Nanobody design against an ArsR/SmtB family transcription factor

The target is an ArsR/SmtB family transcription factor from Micromonosporaceae, and the sequence used may be just one domain of it.

Target sequence: MAESDRSATNEPIDTAAAVLQALASPIRLRIVLDVIDQEATAGELAERLGVGYTTLAKHLRHLRVAGLVRRRRSANHVRYVATPSAVLLVRAIFVTTGPDGEHGTQVRGALPRH

The site combines helical target residues (R30, L33 to V35, E47 to L49, V90, R91, F94 and V95) with loop residues (I36 to A40, G50, G98 and P99). The binder is a 126-residue nanobody, numbered sequentially along its chain. All structures and outcomes here are computed, with no affinity measurements behind them.

Starting nanobody: QVQLVESGGGLVQAGGSLRLSCAVSGRIFGASPKGWFRQAPGKEREFVATIAVLFDSTLYADSVKGRFTISRDTAKNMVFLQMNSLKIEDTALYYCAVSLNPSPSGPLPPENYDYWGQGTQVTVSS

In silico complex, binder last:
């Protein structure tokens, strides 16, 4: 009887699903949106989002393991910023499910450039 | 709270240039759309330019396209409007505005912006 494994088959699909699951949270979406075009410490994020630091740190770990935020160290500070992958995914989400749909009849107007 | 402070308005001859600045402070999402609007005497407030930050793209009203440029300085939390080839019809009170909705919409009507500055006057003389 073979002992181990066979963990080799659907690994890319499982990885993709885990990335999507990391974004399936209003708090984690808000974290990513906060750190596009700016950086923030965990404390700043906790304050802005109105959540406890321990809860925020867990969400940041989820996002970081999924490759959706990265850390940048500066002296004694750790700052978070959205990765290019996170920006791409969040763009797709808001094009598809946003209030205006961008291709629909919403008041908010034309689709941004691609 | 979020505060927007415009500066850089003034009197300029037609064909001249001005650069407006907007200092943005307070708790907004980094991806929040930022824009410029204007209101001439006797007219409704109208869209001038916006940065759809999530998409890293800019949109302009047809009347200013090619003459005006919106930009931002992330480190200073500032938004700018460079206005070139100014015309008498550009005379207006210019407002900076921020939307809390990170949606990637095009030109947003004024109703879709949540925070507004007090405005800076631009007067173009012949």
């Amino acid at each position: 009887m073979a002992e181990s494994d066979r963990s080799a088959t659907n690994e890319p699909i499982d990885t993709a699903a885990a990335v999507l699951q990391a974004l399936a949270s209003p708090i984690r979406l808000r974290i990513v949106l906060d750190v596009i075009d700016q950086e923030a410490t965990a404390g700043e994020l906790a304050e802005r989002l109105g959540v406890g630091y321990t809860t925020l740190a867990k969400h940041l770990r989820h996002l970081r393991v999924a490759g959706l935020v990265r850390r940048r160290r500066s002296a004694n500070h750790v700052r978070y910023v959205a990765t290019p992958s996170a920006v791409l995914l969040v763009r797709a989400i808001f094009v598809t499910t946003g209030p205006d749909g961008e291709h629909g009849t919403q008041v908010r107007g034309a689709l941004p450039r691609h | 709270q979020v505060q927007l402070v415009e500066s850089g308005g003034g009197l300029v001859q037609a064909g001249g240039s001005l650069r407006l600045s907007c200092a943005v402070s307070g708790r907004i999402f980094g991806a929040s759309p930022k824009g410029w609007f204007r209101q001439a005497p006797g007219k409704e407030r109208e869209f001038v330019a916006t940065i759809a930050v999530l998409f890293d793209s800019t949109l302009y009203a047809d009347s200013v396209k090619g003459r005006f440029t919106i930009s931002r300085d992330t480190a200073k939390n500032m938004v700018f409007l460079q206005m070139n080839s100014l015309k008498i019809e550009d005379t207006a009170l210019y407002y900076c505005a921020v939307s809390l909705n990170p949606s990637p919409s095009g030109p947003l009507p004024p109703e879709n912006y949540d925070y507004w500055g007090q405005g800076t006057q631009v007067t173009v003389s012949s």

At the start, CDR1 lies against target L33 and D34, with binder G30 and A31 making backbone hydrogen bonds. Binder L54 and F55 in CDR2 rest on the helix around target R91, P102 and P104 in CDR3 touch target F94, and framework R72 and T74 engage target D37. Each step makes two binder mutations in the reference, the best design so far, which changes only when a step improves on it.

Step 1 makes G30L in CDR1 and P107S in CDR3, and the predicted effect is negative. Binder G30 had backbone hydrogen bonds with target L33 and D34, while P107 had no lasting contact. The variant cannot be placed reliably, so its contacts are unknown.

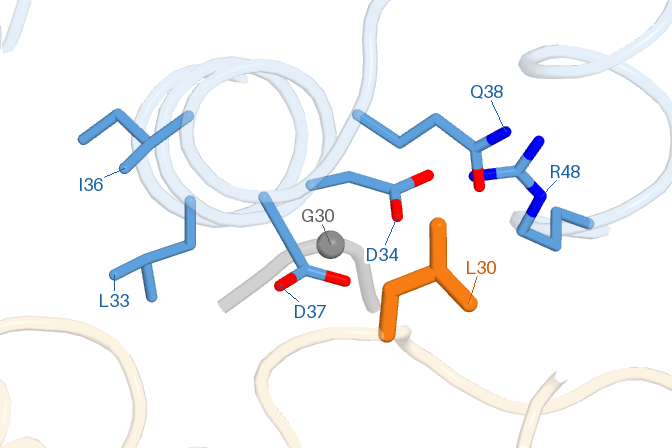
G30L near target L33 and D34, with the old side chain gray, the new one orange and target residues blue. The close-ups each come from a single predicted structure, whose polar contacts are dashed; some don't hold up in repeat predictions, and the text doesn't count them.

Step 2 pairs L54A in CDR2 with P104T in CDR3. The predicted effect is strongly negative. Binder L54 sat against target V90, R91 and F94, and P104 also touched F94. No dependable pose emerges, plausibly because both mutations reduce nonpolar cover on the same patch.

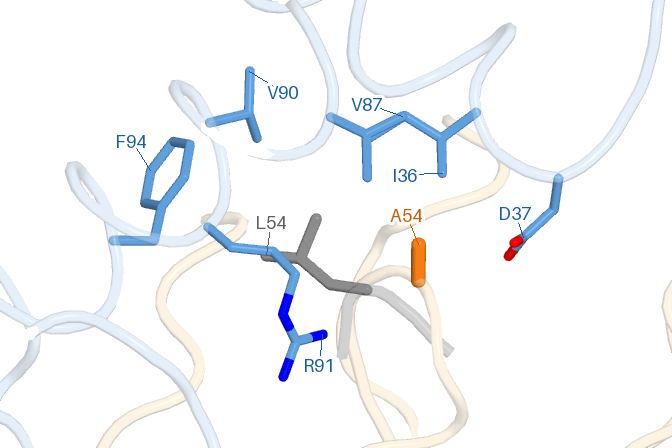
L54A beside target V90, R91 and F94.

Step 3 introduces G30R in CDR1 and S103N in CDR3, with a large positive predicted effect. Where glycine offered only backbone, binder R30 forms a salt bridge with target D34 and hydrogen bonds to the backbone of target D34, Q38 and E39. Arginine's long reach and multiple donors seem to suit these acceptors, despite the like charge of target R48 nearby. Binder S103 only grazed the target, whereas N103 rests on target F94 and hydrogen bonds to its backbone.

The pose shifts as well: binder I28 gains a backbone hydrogen bond with target R48 and binder L54 reaches target L33, while binder V53 and R72 lose packing on target D37. Both mutations enter the reference, and their shares of the gain cannot be separated.

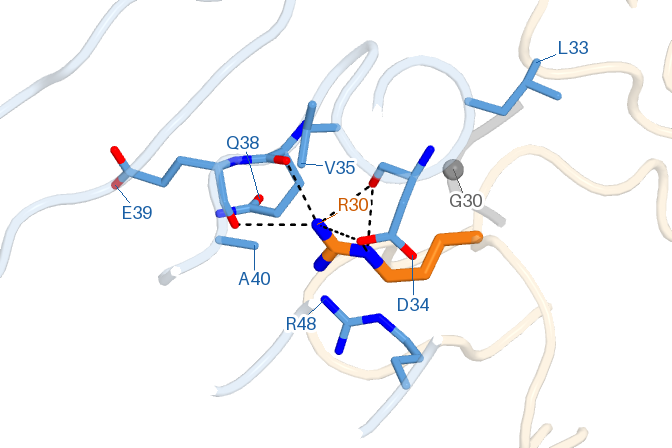
G30R among target D34, Q38, E39 and R48.

Step 4 tries R27N in CDR1 with P102E in CDR3, and the predicted effect is sharply negative. Binder R27 lay against target G50, and P102 against target L33 and F94. The new placement is uncertain, but a charged glutamate is probably a poor substitute for proline on two hydrophobic side chains.

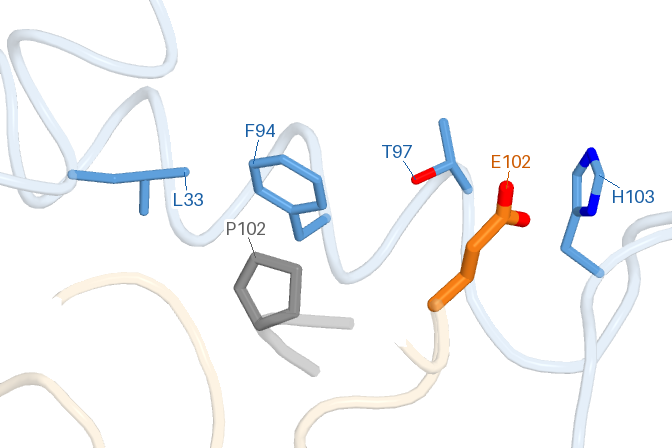
P102E, laid onto the earlier pose, near target L33 and F94.

In step 5, G26I and A31F, both in CDR1, have a large negative predicted effect. Binder G26 only brushed target R48, but A31 nestled against target L33 and I36, with a backbone hydrogen bond to L33. No credible complex results, and a phenyl ring may be too big for that space.

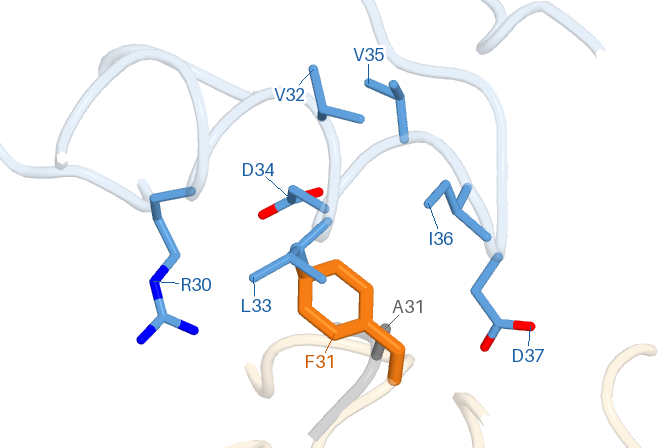
A31F near target L33, D34 and I36.

Step 6 combines F55Y in CDR2 with N112G in CDR3. The predicted effect is strongly negative. Binder F55 covered target R91 and V95. In a shifted pose, tyrosine stays on R91 and hydrogen bonds to its backbone, but leaves V95. The polar bond may be a poor trade for hydrophobic contact, though glycine at binder 112, a position with no stable contact before or after, could also loosen CDR3.

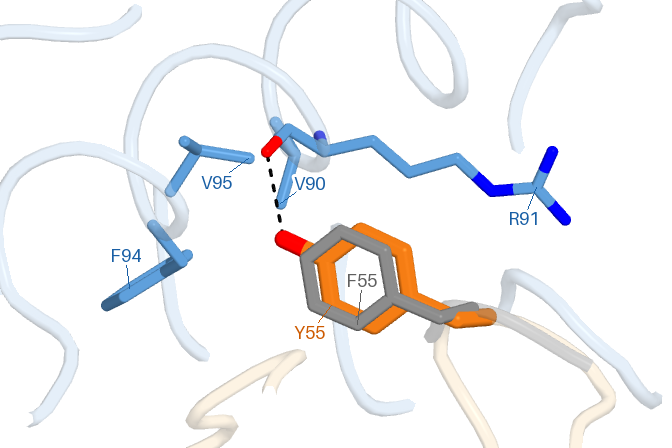
F55Y beside target R91 and V95.

For step 7, I28A in CDR1 and G106I in CDR3, the predicted effect is again large and negative. Binder I28 bonded to target R48 through its backbone, and G106 skimmed target L111. The variant has no trustworthy pose. Alanine could make the same bond, so altered loop shape is a possible cause.

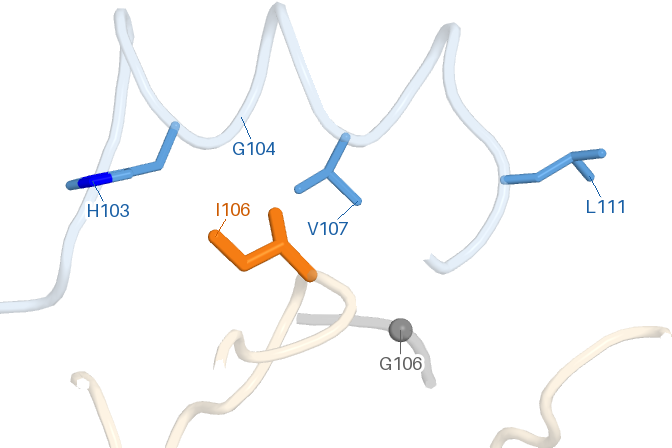
G106I near target V107 and L111.

Step 8 makes R30Q and P102Y, with a heavily negative predicted effect. Glutamine can donate hydrogen bonds but cannot replace binder R30's salt bridge to target D34, and tyrosine adds bulk where proline fitted against target L33 and F94. Either could be why the complex is poorly defined.

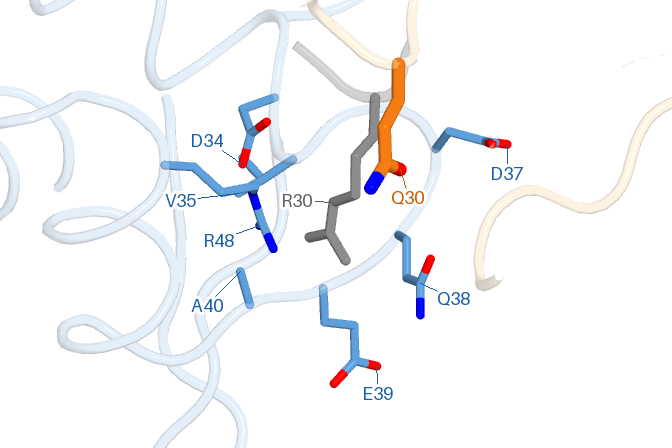
R30Q near target D34, Q38 and E39.

Step 9 brings F55R and N112E, and the predicted effect is strongly negative. The binder finds no settled position. Arginine would put a positive charge beside target R91 and remove the ring from target V95, a likely mismatch. Binder N112 had no persistent contact to lose.

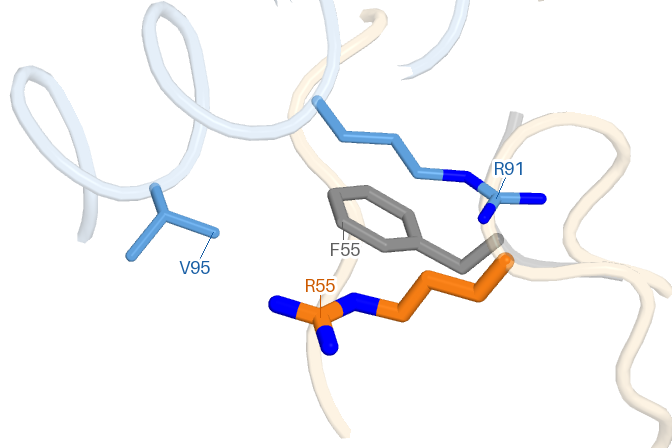
F55R, laid onto the earlier pose, beside target R91 and V95.

Step 10 makes R27L in CDR1 and L108Y in CDR3. The predicted effect is positive. Binder R27 rested on target G50, whereas leucine only grazes target E47, R48 and G50, and neither side chain at binder 108 holds a contact. The pose shifts, bringing binder N103 against target P99. Removing a positive charge near target R48 may help, but the contacts explain little. Both mutations join the reference.

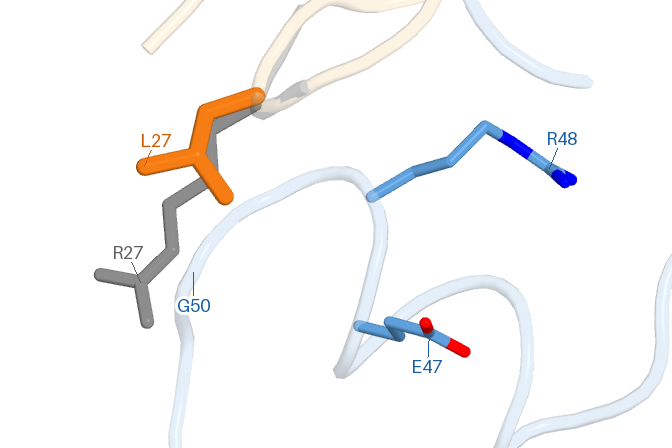
R27L near target E47, R48 and G50.

With R30I and F55Y in step 11, the predicted effect is steeply negative. Isoleucine cannot reproduce the arginine's side-chain bonds around target D34, and tyrosine again alters the ring that covered target R91 and V95. The prediction gives no firm pose from which to judge either.

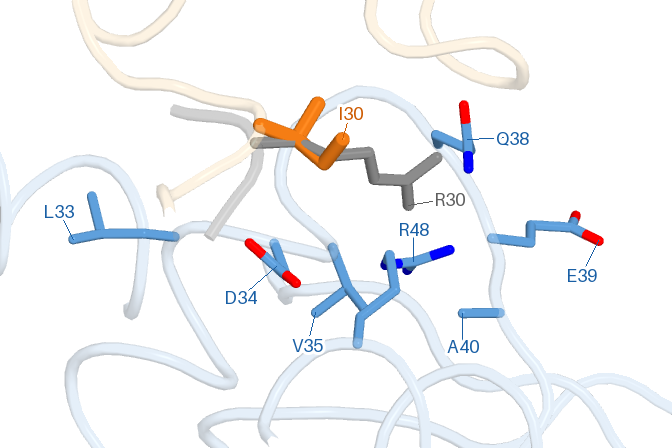
R30I near target D34, Q38 and E39.

Step 12 makes two conservative CDR1 mutations, L27I and I28V, and the predicted effect is negative. Binder I27 sits on target L49 and G50, more closely than leucine did, and V28 keeps the backbone bond with target R48. However, the pose moves, and binder A31 and L54 both lose target I36. Closer contact at the edge may come at the expense of the center.

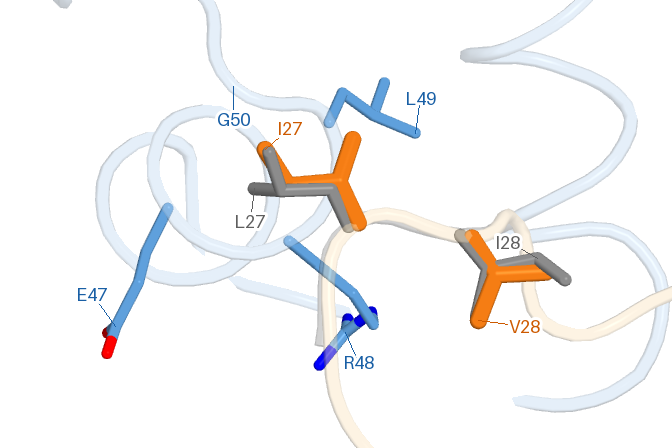
L27I and I28V beside target E47, R48, L49 and G50.

Step 13 pairs R30G, a return to the starting residue, with Y108R, for a large negative predicted effect. Glycine bonds to the backbone of target L33 and D34, but the salt bridge and the bonds to target Q38 and E39 vanish. In the shifted pose, binder I28 loses its bond to target R48 and binder L54 leaves target L33 and I36, although binder L27 gains R48. Binder 108 remains out of steady contact, which points to the arginine at 30 without isolating it.

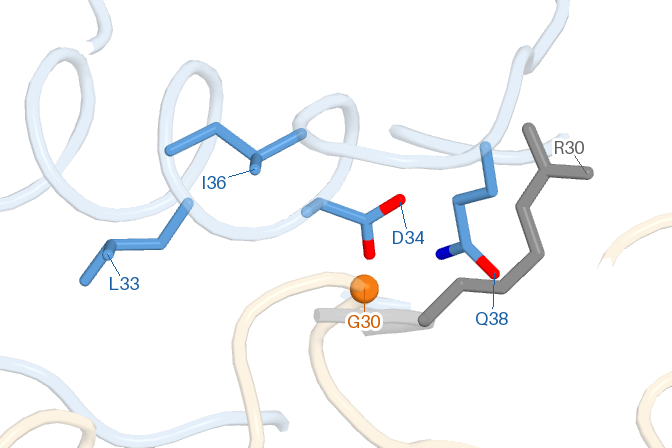
R30G, with the old binder laid onto the new pose, near target L33, D34 and Q38.

In step 14, R30Y and the CDR2 mutation D56K have a strongly negative predicted effect. Tyrosine offers target D34 no positive charge, and lysine replaces an aspartate that lightly touched target R91, possibly turning attraction into repulsion. The resulting pose is too uncertain to confirm either.

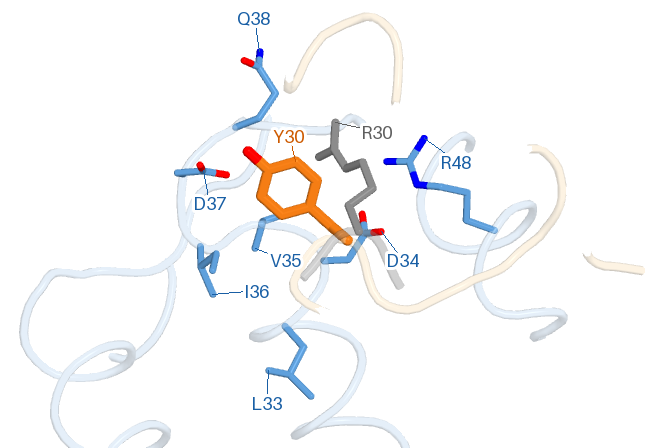
R30Y, laid onto the earlier pose, near target D34, Q38 and R48.

Step 15 changes CDR3 with S105N and Y108S. The predicted effect is large and negative. Binder S105 only skirted target D100 and Y108 had no stable contact, yet the variant cannot be positioned with confidence. The contacts do not account for this.

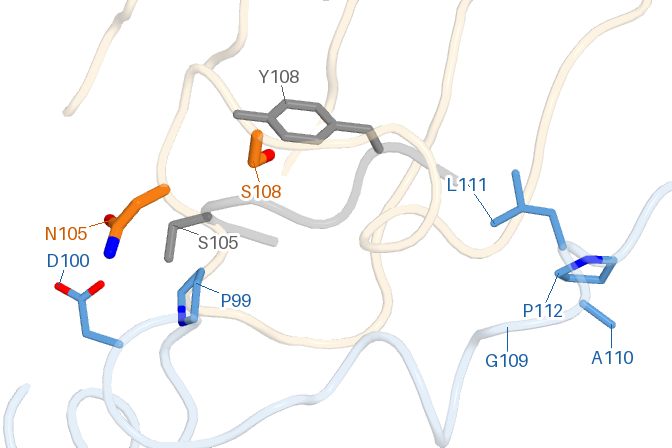
S105N and Y108S near target P99, D100 and L111.

Step 16 makes R30L and G106D, and the predicted effect is strongly negative. Leucine keeps a backbone bond to target D34 and touches target Q38, but lacks arginine's salt bridge and side-chain hydrogen bonds. Binder 106 loses its light touch on target D100, perhaps through repulsion. As the pose shifts, binder I28 and A31 lose their backbone bonds, suggesting that CDR1 has come partly unseated.

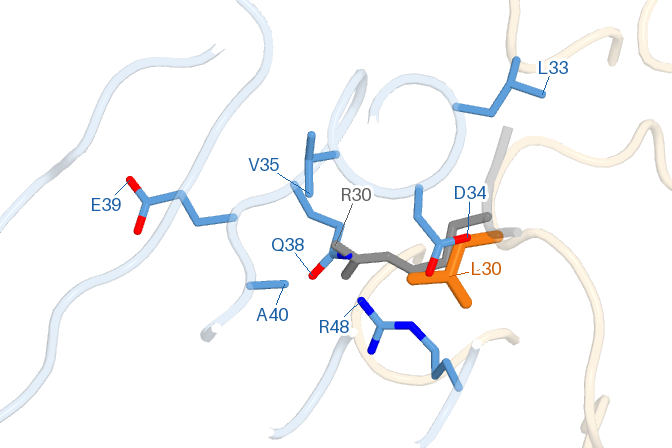
R30L among target D34, Q38, E39 and R48.

Step 17 puts G26E and I28D into CDR1, with a sharply negative predicted effect. Both positions lay by target R48, binder G26 loosely and I28 through a backbone bond. Acids might seem to suit an arginine, but no reliable pose forms. Target D34 and E47 could repel them, or the loop may need its original residues to hold its shape.

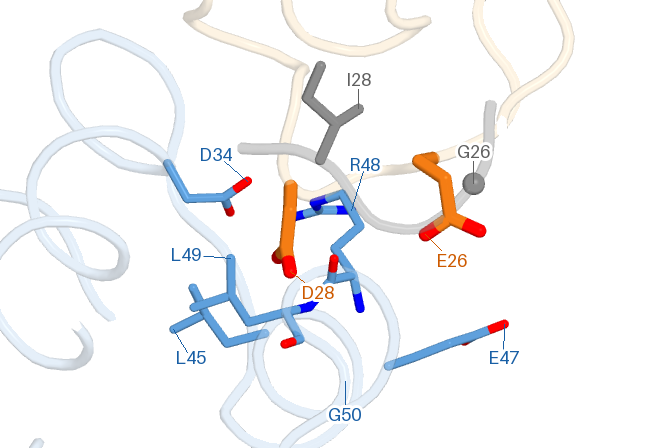
I28D and G26E, laid onto the earlier pose, near target D34, E47 and R48.

Step 18 makes A52L and V53I in CDR2, and the predicted effect is positive. Binder V53 only grazed target I36, while the longer isoleucine lies against target D37. Binder 52 has no steady contact either way, so any contribution is probably indirect. Binder A31 loses target I36 and binder N103 loses target P99, but the pair becomes part of the reference.

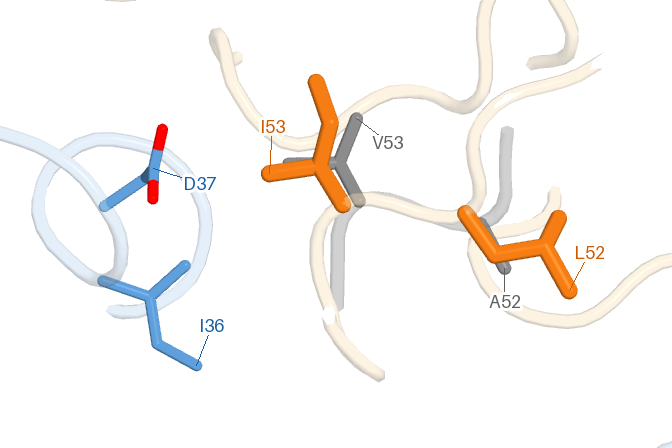
V53I and A52L near target I36 and D37.

For L27M and N103S in step 19, the predicted effect is negative. Methionine settles on target G50, which leucine only brushed. Serine still touches target F94 but lacks asparagine's hydrogen bond to its backbone, a plausible source of the loss.

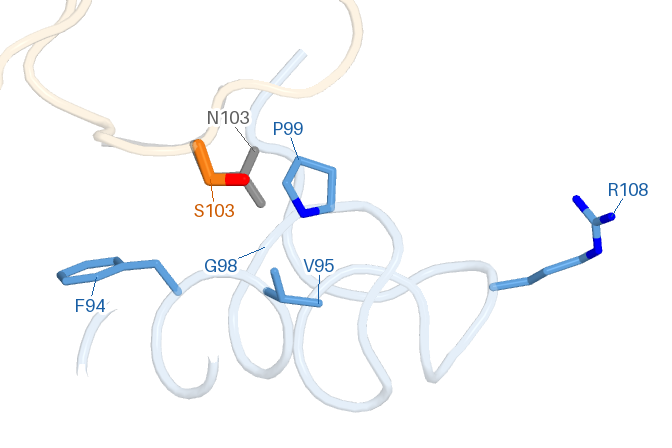
N103S beside target F94, V95 and P99.

The best design overall is the step 18 reference, carrying R27L, G30R, A52L, V53I, S103N and L108Y. It is predicted to be far better than the start, and its modelled interface is confident.

Final nanobody: QVQLVESGGGLVQAGGSLRLSCAVSGLIFRASPKGWFRQAPGKEREFVATILILFDSTLYADSVKGRFTISRDTAKNMVFLQMNSLKIEDTALYYCAVSLNPNPSGPYPPENYDYWGQGTQVTVSS

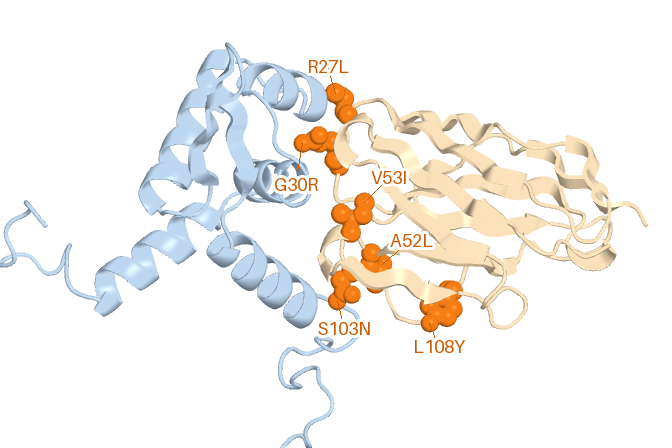
The whole final complex, with the target pale blue, the binder pale orange and side chains that differ from the start as orange spheres.

Because mutations always come in pairs, preferences at single positions are inferences. The predictions favor arginine at binder 30, pairing with target D34 and bonding to the backbone of target Q38 and E39. Around it, they favor I28 and a small A31, with backbone bonds to target R48 and L33 respectively, and F29 against target L33 and D34. The surface formed by target L33, V90, R91, F94 and V95 suits nonpolar binder L54, F55 and P102, with N103 adding a hydrogen bond to the F94 backbone. Target D37 is met by binder I53 and framework R72 and T74.

The predictions disfavor replacing the arginine at binder 30, enlarging A31, shrinking L54, or putting polar or charged groups at 55 and 102. They also caution against treating lightly contacting positions as free, since every variant altering binder G26 or G106 fares much worse.